# Shaping a minibinder against a pyrimidine dimer DNA glycosylase

An arginine on one of the target's helices meets a leucine, a tyrosine and the terminal glutamine of the starting binder. Arginine suits such mixed company, with a hydrocarbon stem for packing and a charged tip for hydrogen bonding. This one belongs to pyrimidine dimer DNA glycosylase/DNA-(apurinic or apyrimidinic site) lyase.

Target sequence: MRLWHKDLIDVLPRQQLLAQWRELCSIYSKEDRHILINFIYDYPPNHFYTYSLLVIDEMRKRGYKISESSYKRFTDYFQNRKFKKINIQTLYNNKMNDRYLYQCYHNLQEKYDCNSIKEFEWALIENKLKEKITVTEK

Starting minibinder, 74 residues: QYLTIEEQFQKLLENFSEKDRKRIEKYFKILREAEDDESFEEYLAAKKLMKELKKRYGNERLYKRLIFFFDFFQ

Predicted starting complex, target first:
């Protein structure tokens, strides 16, 4: 499974956010060495640490439970060290560019068209993309 | 004629034995219906199963289609 674009984390449908956390836990336990996520090893580890915190913080903001064992996998992976967070604008900026954002958006759109994303969830995604298009046109 | 995404998935499952089909449906259902992070072991089990099926059936196209639906339902 992919890492969703950083700008979509706060608007991911519930199912995709939960699945993103499960995929991160798979990486922490060294169960996944996938070509779609190998790019994370081309960046300093504070990128992956920051991305992980984006997902964790969003789950907590929504009241989704993160088990003790899952959180321990995260902290163990980073050897119980706190890395310096990277600015969101710099986070994976070559990989998570506008082209990647549209690739992620069209993947979510396909799910919505097949009735697997609820209307209110899709509205949040649509609004996020509208904001980015409006800024770009300036 | 359009097949729904669910009908396409069921048609894909026809390529597997009844035993393997039931295992795929079990894990995919659990993951599609998950409400928290407690499905992590089922997530790992599903990934392991898909690797087993890749080996058992020796069919790269079948494996890629299975991966597509695994990703699509999450």
């Amino acid at each position: 499974m992919r890492l969703w674009h950083k700008d979509l984390i706060d608007v991911l449908p519930r199912q995709q956010l939960l699945a993103q956390w499960r995929e991160l836990c798979s990486i922490y336990s060294k169960e996944d060495r996938h070509i779609l996520i190998n790019f994370i090893y081309d960046y300093p580890p504070n990128h992956f640490y920051t991305y992980s915190l984006l997902v964790i913080d969003e789950m907590r903001k929504r009241g989704y439970k993160i088990s003790e064992s899952s959180y321990k996998r995260f902290t163990d992976y980073f050897q119980n060290r706190k890395f310096k967070k990277i600015n969101i604008q710099t986070l994976y900026n070559n990989k998570m560019n506008d082209r990647y954002l549209y690739q992620c958006y069209h993947n979510l759109q396909e799910k919505y068209d097949c009735n697997s994303i609820k209307e209110f969830e899709w509205a949040l995604i649509e609004n996020k993309l509208k904001e980015k298009i409006t800024v770009t046109e300036k | 004629q359009y097949l729904t995404i669910e009908e396409q998935f069921q048609k894909l499952l026809e390529n597997f034995s009844e035993k393997d089909r039931k295992r795929i449906e079990k894990y995919f259902k659990i993951l599609r219906e998950a409400e928290d992070d407690e499905s992590f072991e089922e997530y790992l089990a599903a990934k392991k199963l898909m690797k087993e099926l890749k080996k058992r059936y020796g069919n790269e196209r079948l494996y890629k289609r299975l991966i597509f639906f695994f990703d699509f339902f999450q």

Every structure here is model-generated, and every effect on binding is predicted from those structures rather than measured.

The arginine is target R22, and its partners are binder L31, Y43 and Q74. Nearby, the loop between the binder's second and third helices reaches target W21, S67 and S70, while binder I5 and F72 rest against target C114. Each round mutates the best design so far, called the incumbent.

## Round 1: E38D/S39T

The E38D/S39T variant is predicted to bind far more tightly than the starting design, and becomes the incumbent. In the binder's loop, E38 only grazed target K65, whereas the shorter D38 lies against target W21 and hydrogen-bonds to S70 and to S67, including its backbone. Binder T39 turns a marginal contact with target R22 into a hydrogen bond.

The neighbours adjust too: binder D37 releases target W21 and the S67 backbone, while binder D36 settles against target Y64 and pairs backbones with K65. Aspartate seems to have the right reach for the serines, but the paired mutations cannot be credited separately.

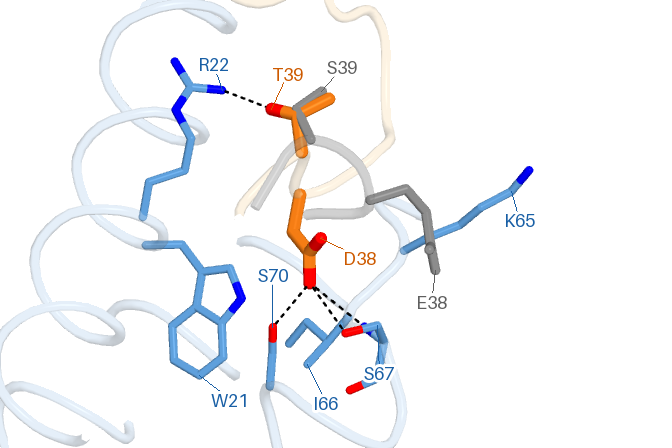
E38D/S39T near target W21, R22, S67 and S70, with the old binder laid onto the new pose, old side chains gray, new ones orange and target residues blue. Throughout, dashed lines are the polar contacts of just the one model drawn; the text goes by what most predictions agree on, which may be fewer bonds.

## Round 2: D38Q/K47R

With D38Q/K47R, the binder's modelled hold loosens, and the incumbent stays. Binder Q38, longer and neutral, gives up the hydrogen bonds to target S67 and S70. On helix 3, binder R47 keeps lysine's hydrogen bond to target S26 but lacks its salt bridge to D32. Either loss could contribute.

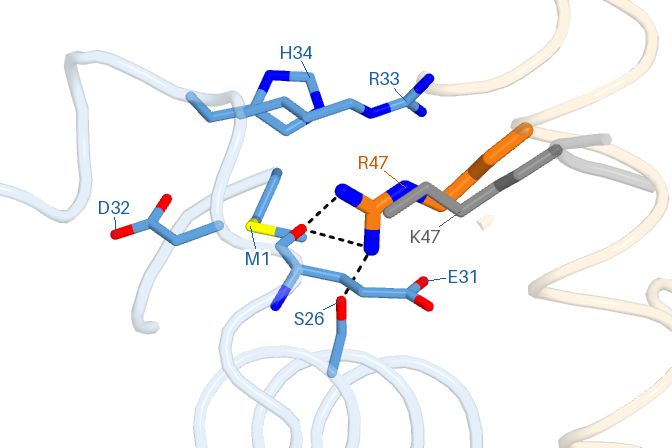
K47R beside target S26, E31, D32, R33 and H34.

## Round 3: K47Y

Predicted binding by the K47Y variant resembles that of the incumbent, so the mutation is not adopted. Binder K47 engaged target S26 and D32, while tyrosine finds no lasting partner. Those polar contacts apparently add little, perhaps because water satisfies the same groups nearly as well.

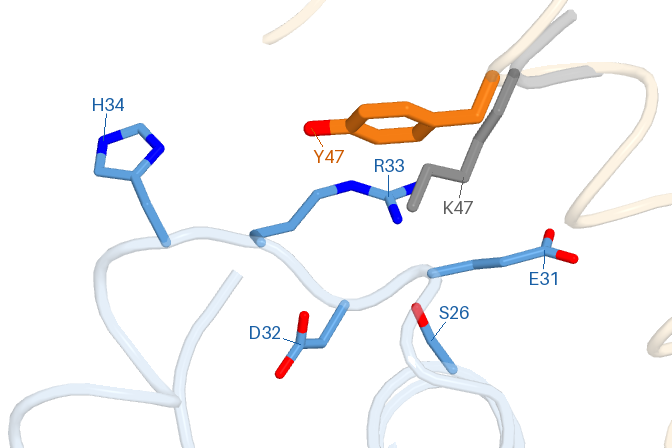
K47Y with target S26, E31, D32, R33 and H34.

## Round 4: L31I/D38Q

The L31I/D38Q variant is expected to bind far less tightly than the incumbent and is dropped. On helix 2, binder L31 leaned on target R22, which isoleucine only skims. Binder Q38 makes no stable contact, and T39 loses its bond to target R22. The setback exceeds round 2, hinting that isoleucine's branching near the backbone fits poorly, though L31I is not tested alone.

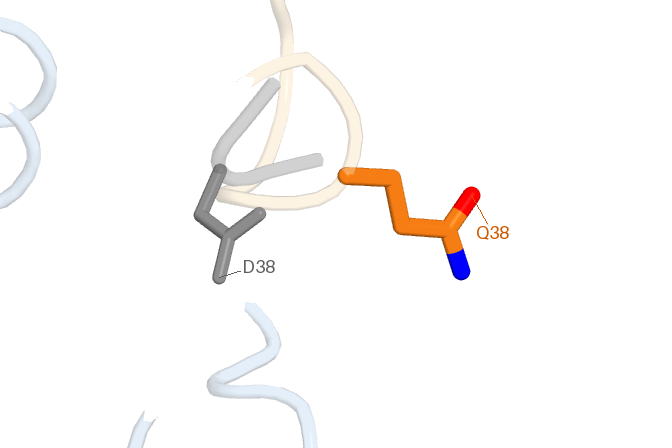
D38Q with the old binder laid onto the new pose and no target residue close enough to draw.

## Round 5: A34W/F40Y

With A34W/F40Y, the predicted hold loosens sharply, and the incumbent stands. Binder A34 offered a loop backbone hydrogen bond to target R14, and F40 on helix 3 nestled among target R22, C25, S26 and R73. The variant cannot be placed reliably, so its contacts are unknown. Either the bulky tryptophan or tyrosine's added hydroxyl might crowd the interface.

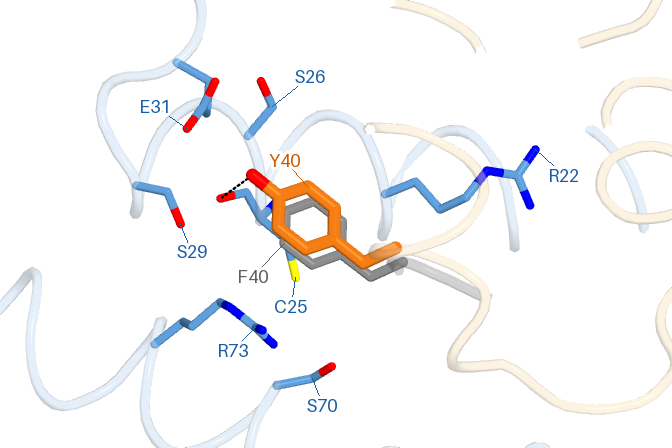
F40Y among target R22, C25, S26 and R73.

## Round 6: D38Y

Computed binding by the D38Y variant trails that of the incumbent, so aspartate stays. Binder Y38 rests against target S67 but reproduces neither the serine hydrogen bonds nor the contact with W21. This single mutation isolates position 38, and suggests that a ring's packing cannot replace a well-placed carboxylate.

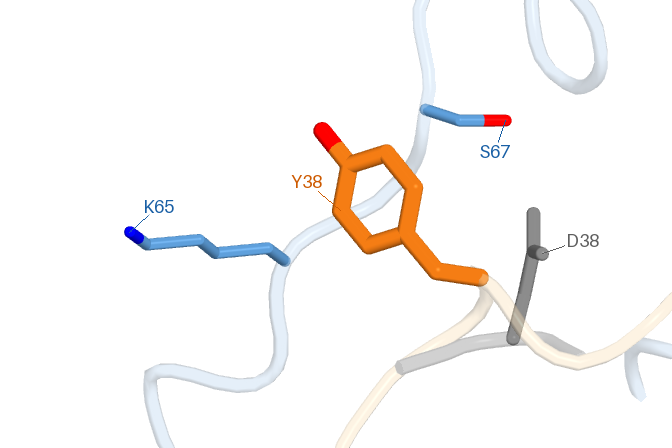
D38Y near target K65 and S67, with the old binder laid onto the new pose.

## Round 7: R32Y/E33K

The R32Y/E33K variant is predicted to bind much more weakly than the incumbent and is discarded. Both positions lie on binder helix 2. Y32 gains packing and a backbone hydrogen bond with target Q15, although binder F73 loses its own bond there. Binder K33 lacks glutamate's faint contact with target R14. These modest shifts hardly explain so large a loss; reversing a charge near an arginine may matter.

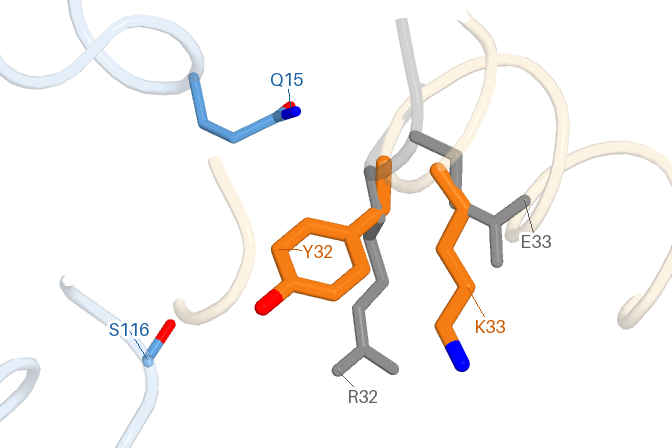
R32Y/E33K with target Q15 and S116.

## Round 8: R32L/F73Y

With R32L/F73Y, the modelled grip weakens greatly, and neither mutation is kept. Binder L32 touches target Q15 and makes a backbone hydrogen bond to R14, while Y73 on binder helix 4 loses phenylalanine's backbone bond to target Q15. Binder D38 also lets go of the target's S67 backbone, so the harm may partly travel through the loop.

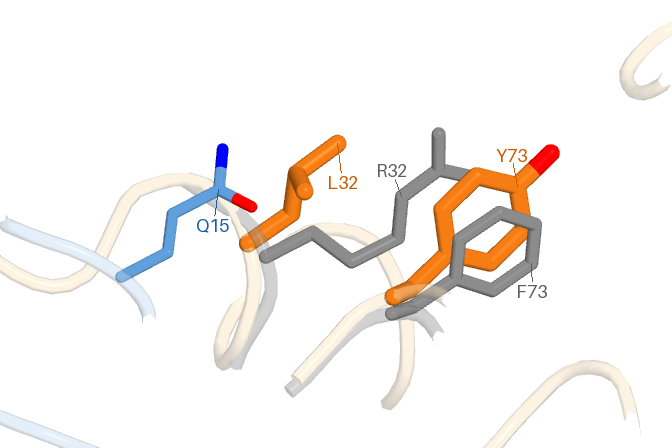
R32L/F73Y beside target Q15.

## Round 9: E35D/D38N

Predicted binding by the E35D/D38N variant falls short of the incumbent's, and the pair is set aside. Binder loop position 35 only brushes target R14, L18 and Y64 with either acid. Binder N38 is nearly aspartate's size, yet loses the bonds to target S67 and S70. Charge therefore seems to matter as well as length, although E35D may share the cost.

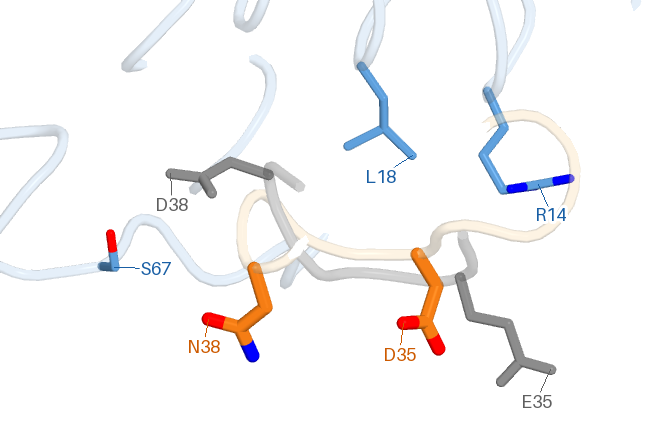
E35D/D38N near target R14, L18 and S67, with the old binder laid onto the new pose.

## Round 10: I5M

The I5M variant is expected to bind about as tightly as the incumbent, which stays. On binder helix 1, methionine lies against target C114 just as isoleucine did, suggesting that either hydrophobic shape serves.

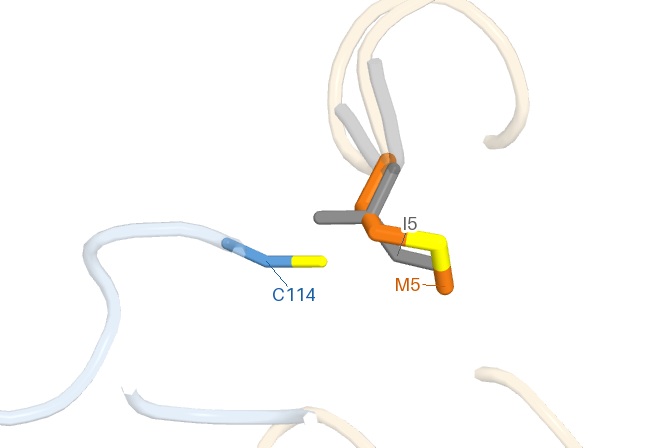
I5M next to target C114.

## Round 11: F40N/Y43E

With F40N/Y43E, the computed hold slackens severely, and the incumbent remains. Both rings on binder helix 3 lay against target R22, with F40 also covering target C25, S26 and R73. No dependable pose emerges for the variant. Polar replacements probably remove needed packing surface, even though glutamate could in principle pair with arginine.

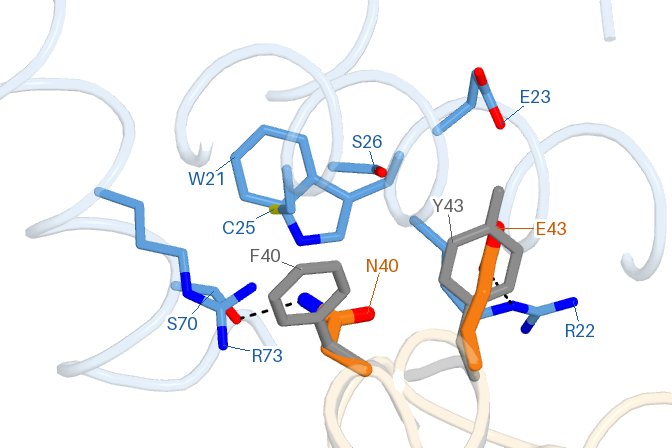
F40N/Y43E among target R22, E23, C25, S26 and R73.

## Round 12: D37V

Modelled binding by the D37V variant is close to the incumbent's, so the binder keeps D37. This loop aspartate scarcely reached target L18 and K65, while valine sits against K65. Binder E41 meanwhile trades its salt bridge with target R73 for a hydrogen bond to S69. The gains and losses may simply cancel.

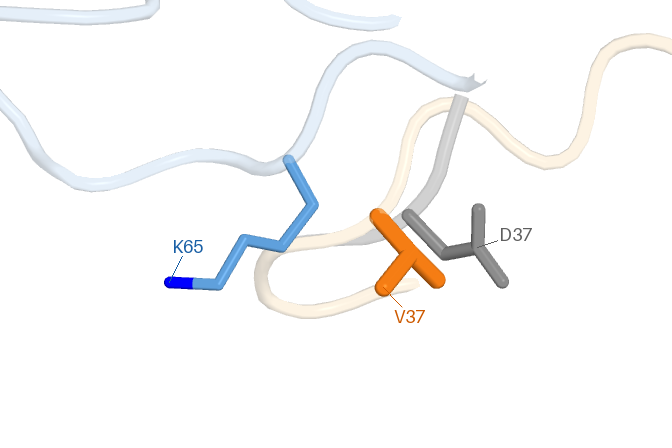
D37V beside target K65.

## Round 13: F72L

The F72L variant is predicted to bind less tightly than the incumbent and is not kept. On helix 4, binder F72 spread across target E110, K111 and C114. Leucine preserves the backbone hydrogen bond to target K111 but loses that packing, so the ring's breadth appears to count.

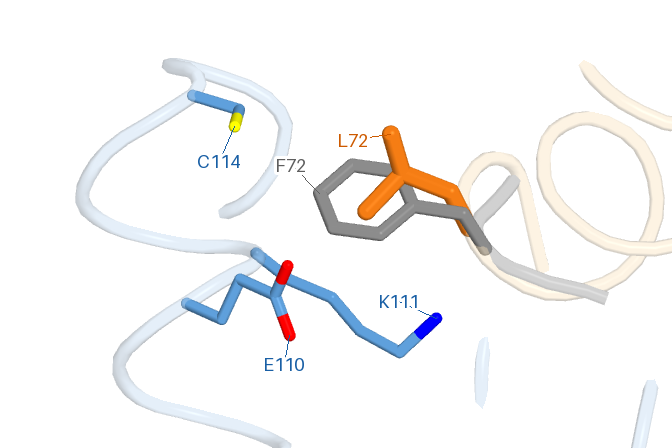
F72L with target E110, K111 and C114.

## Round 14: E33K

With E33K, the predicted hold loosens greatly, leaving the incumbent in place. Binder E33 only grazed target R14, and lysine has no persistent contact. In the binder's loop, however, D36 parts from target Y64 and K65, and D38 from the target's S67 backbone. The charge reversal may repel target R14 or unsettle the loop. This mutation alone could account for round 7.

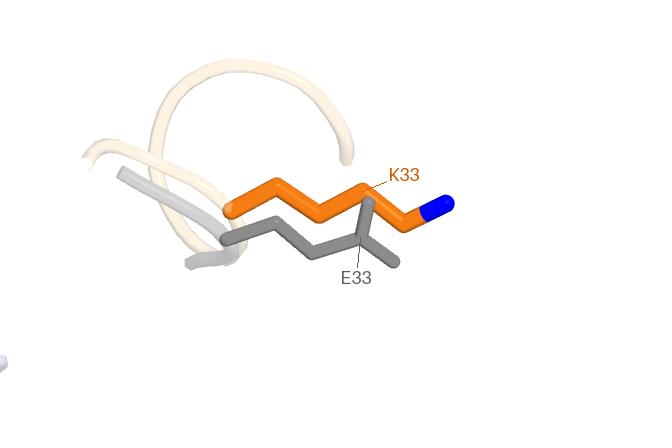
E33K, with no target residue near enough to draw.

## Round 15: D38L

Computed binding by the D38L variant lags far behind the incumbent's, so aspartate stays again. Binder L38 merely brushes target S67, and its side chain cannot hydrogen-bond to either serine. As with every other replacement of D38, binder D37 returns to target W21 and binder D36 leaves target Y64 and K65. D38 thus seems to set the whole loop's position.

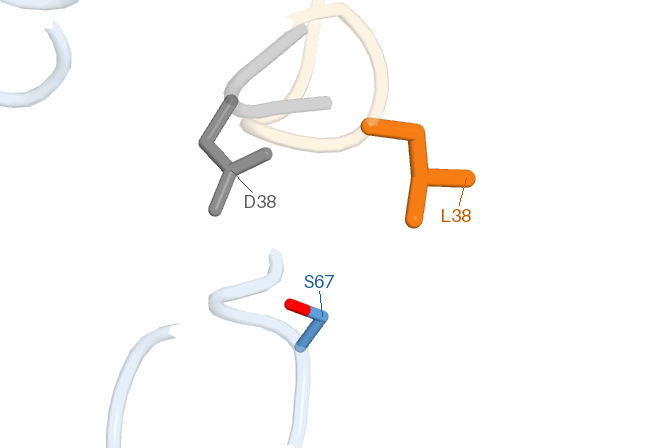
D38L near target S67, with the old binder laid onto the new pose.

## Round 16: D36G

The D36G variant is predicted to bind more tightly than the incumbent, and replaces it. Binder G36 gives up aspartate's packing against target Y64 but keeps the backbone pairing with K65. The contacts do not explain the gain. Glycine tolerates backbone angles that strain other residues, so it may let the loop sit more comfortably.

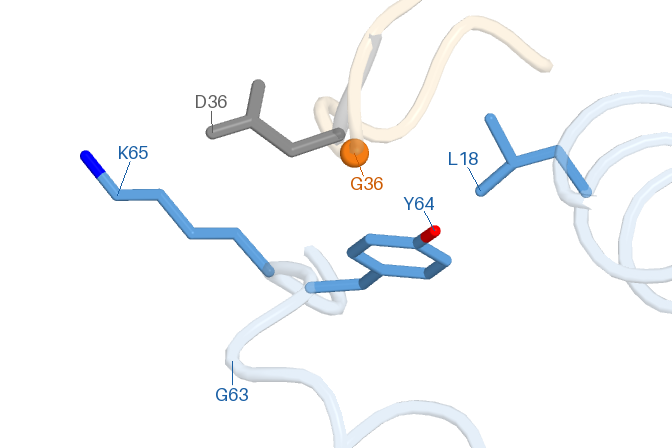
D36G among target L18, G63, Y64 and K65.

## The final design

The best design carries D36G/E38D/S39T. Its modelled interface is confident, and it is predicted to bind far more tightly than the start.

Final sequence: QYLTIEEQFQKLLENFSEKDRKRIEKYFKILREAEGDDTFEEYLAAKKLMKELKKRYGNERLYKRLIFFFDFFQ

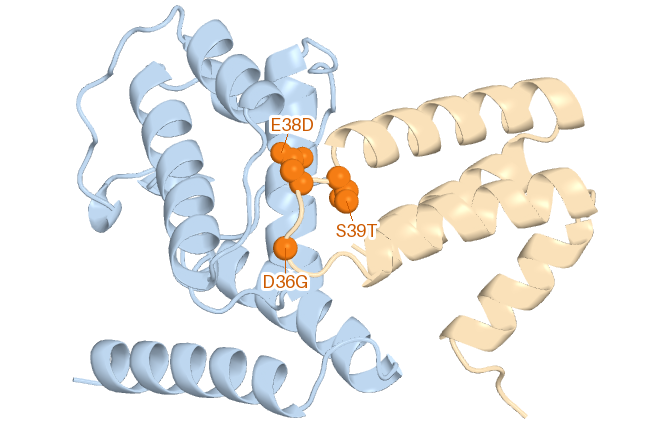
The whole final complex, with the target pale blue, the binder pale orange and the changes D36G/E38D/S39T as orange spheres.

## What this target wants

The predictions favor a binder loop with aspartate at 38, hydrogen-bonding to target W21, S67 and S70, and glycine at 36 against the target's K65 backbone. Binder T39 bonds to target R22, though its separate worth is untested.

They also favor keeping the binder's packing residues: F72 across target E110, K111 and C114, and L31, F40 and Y43 around target R22, although the evidence for that second group comes only from paired mutations. Binder positions 5, 37 and 47 tolerate the single substitutions tried.

On the binder, the predictions argue against neutral or larger side chains at 38, lysine in place of E33, leucine at 72, and polar replacements for the rings at 40 and 43 together. The pairs A34W/F40Y and R32L/F73Y are also best avoided.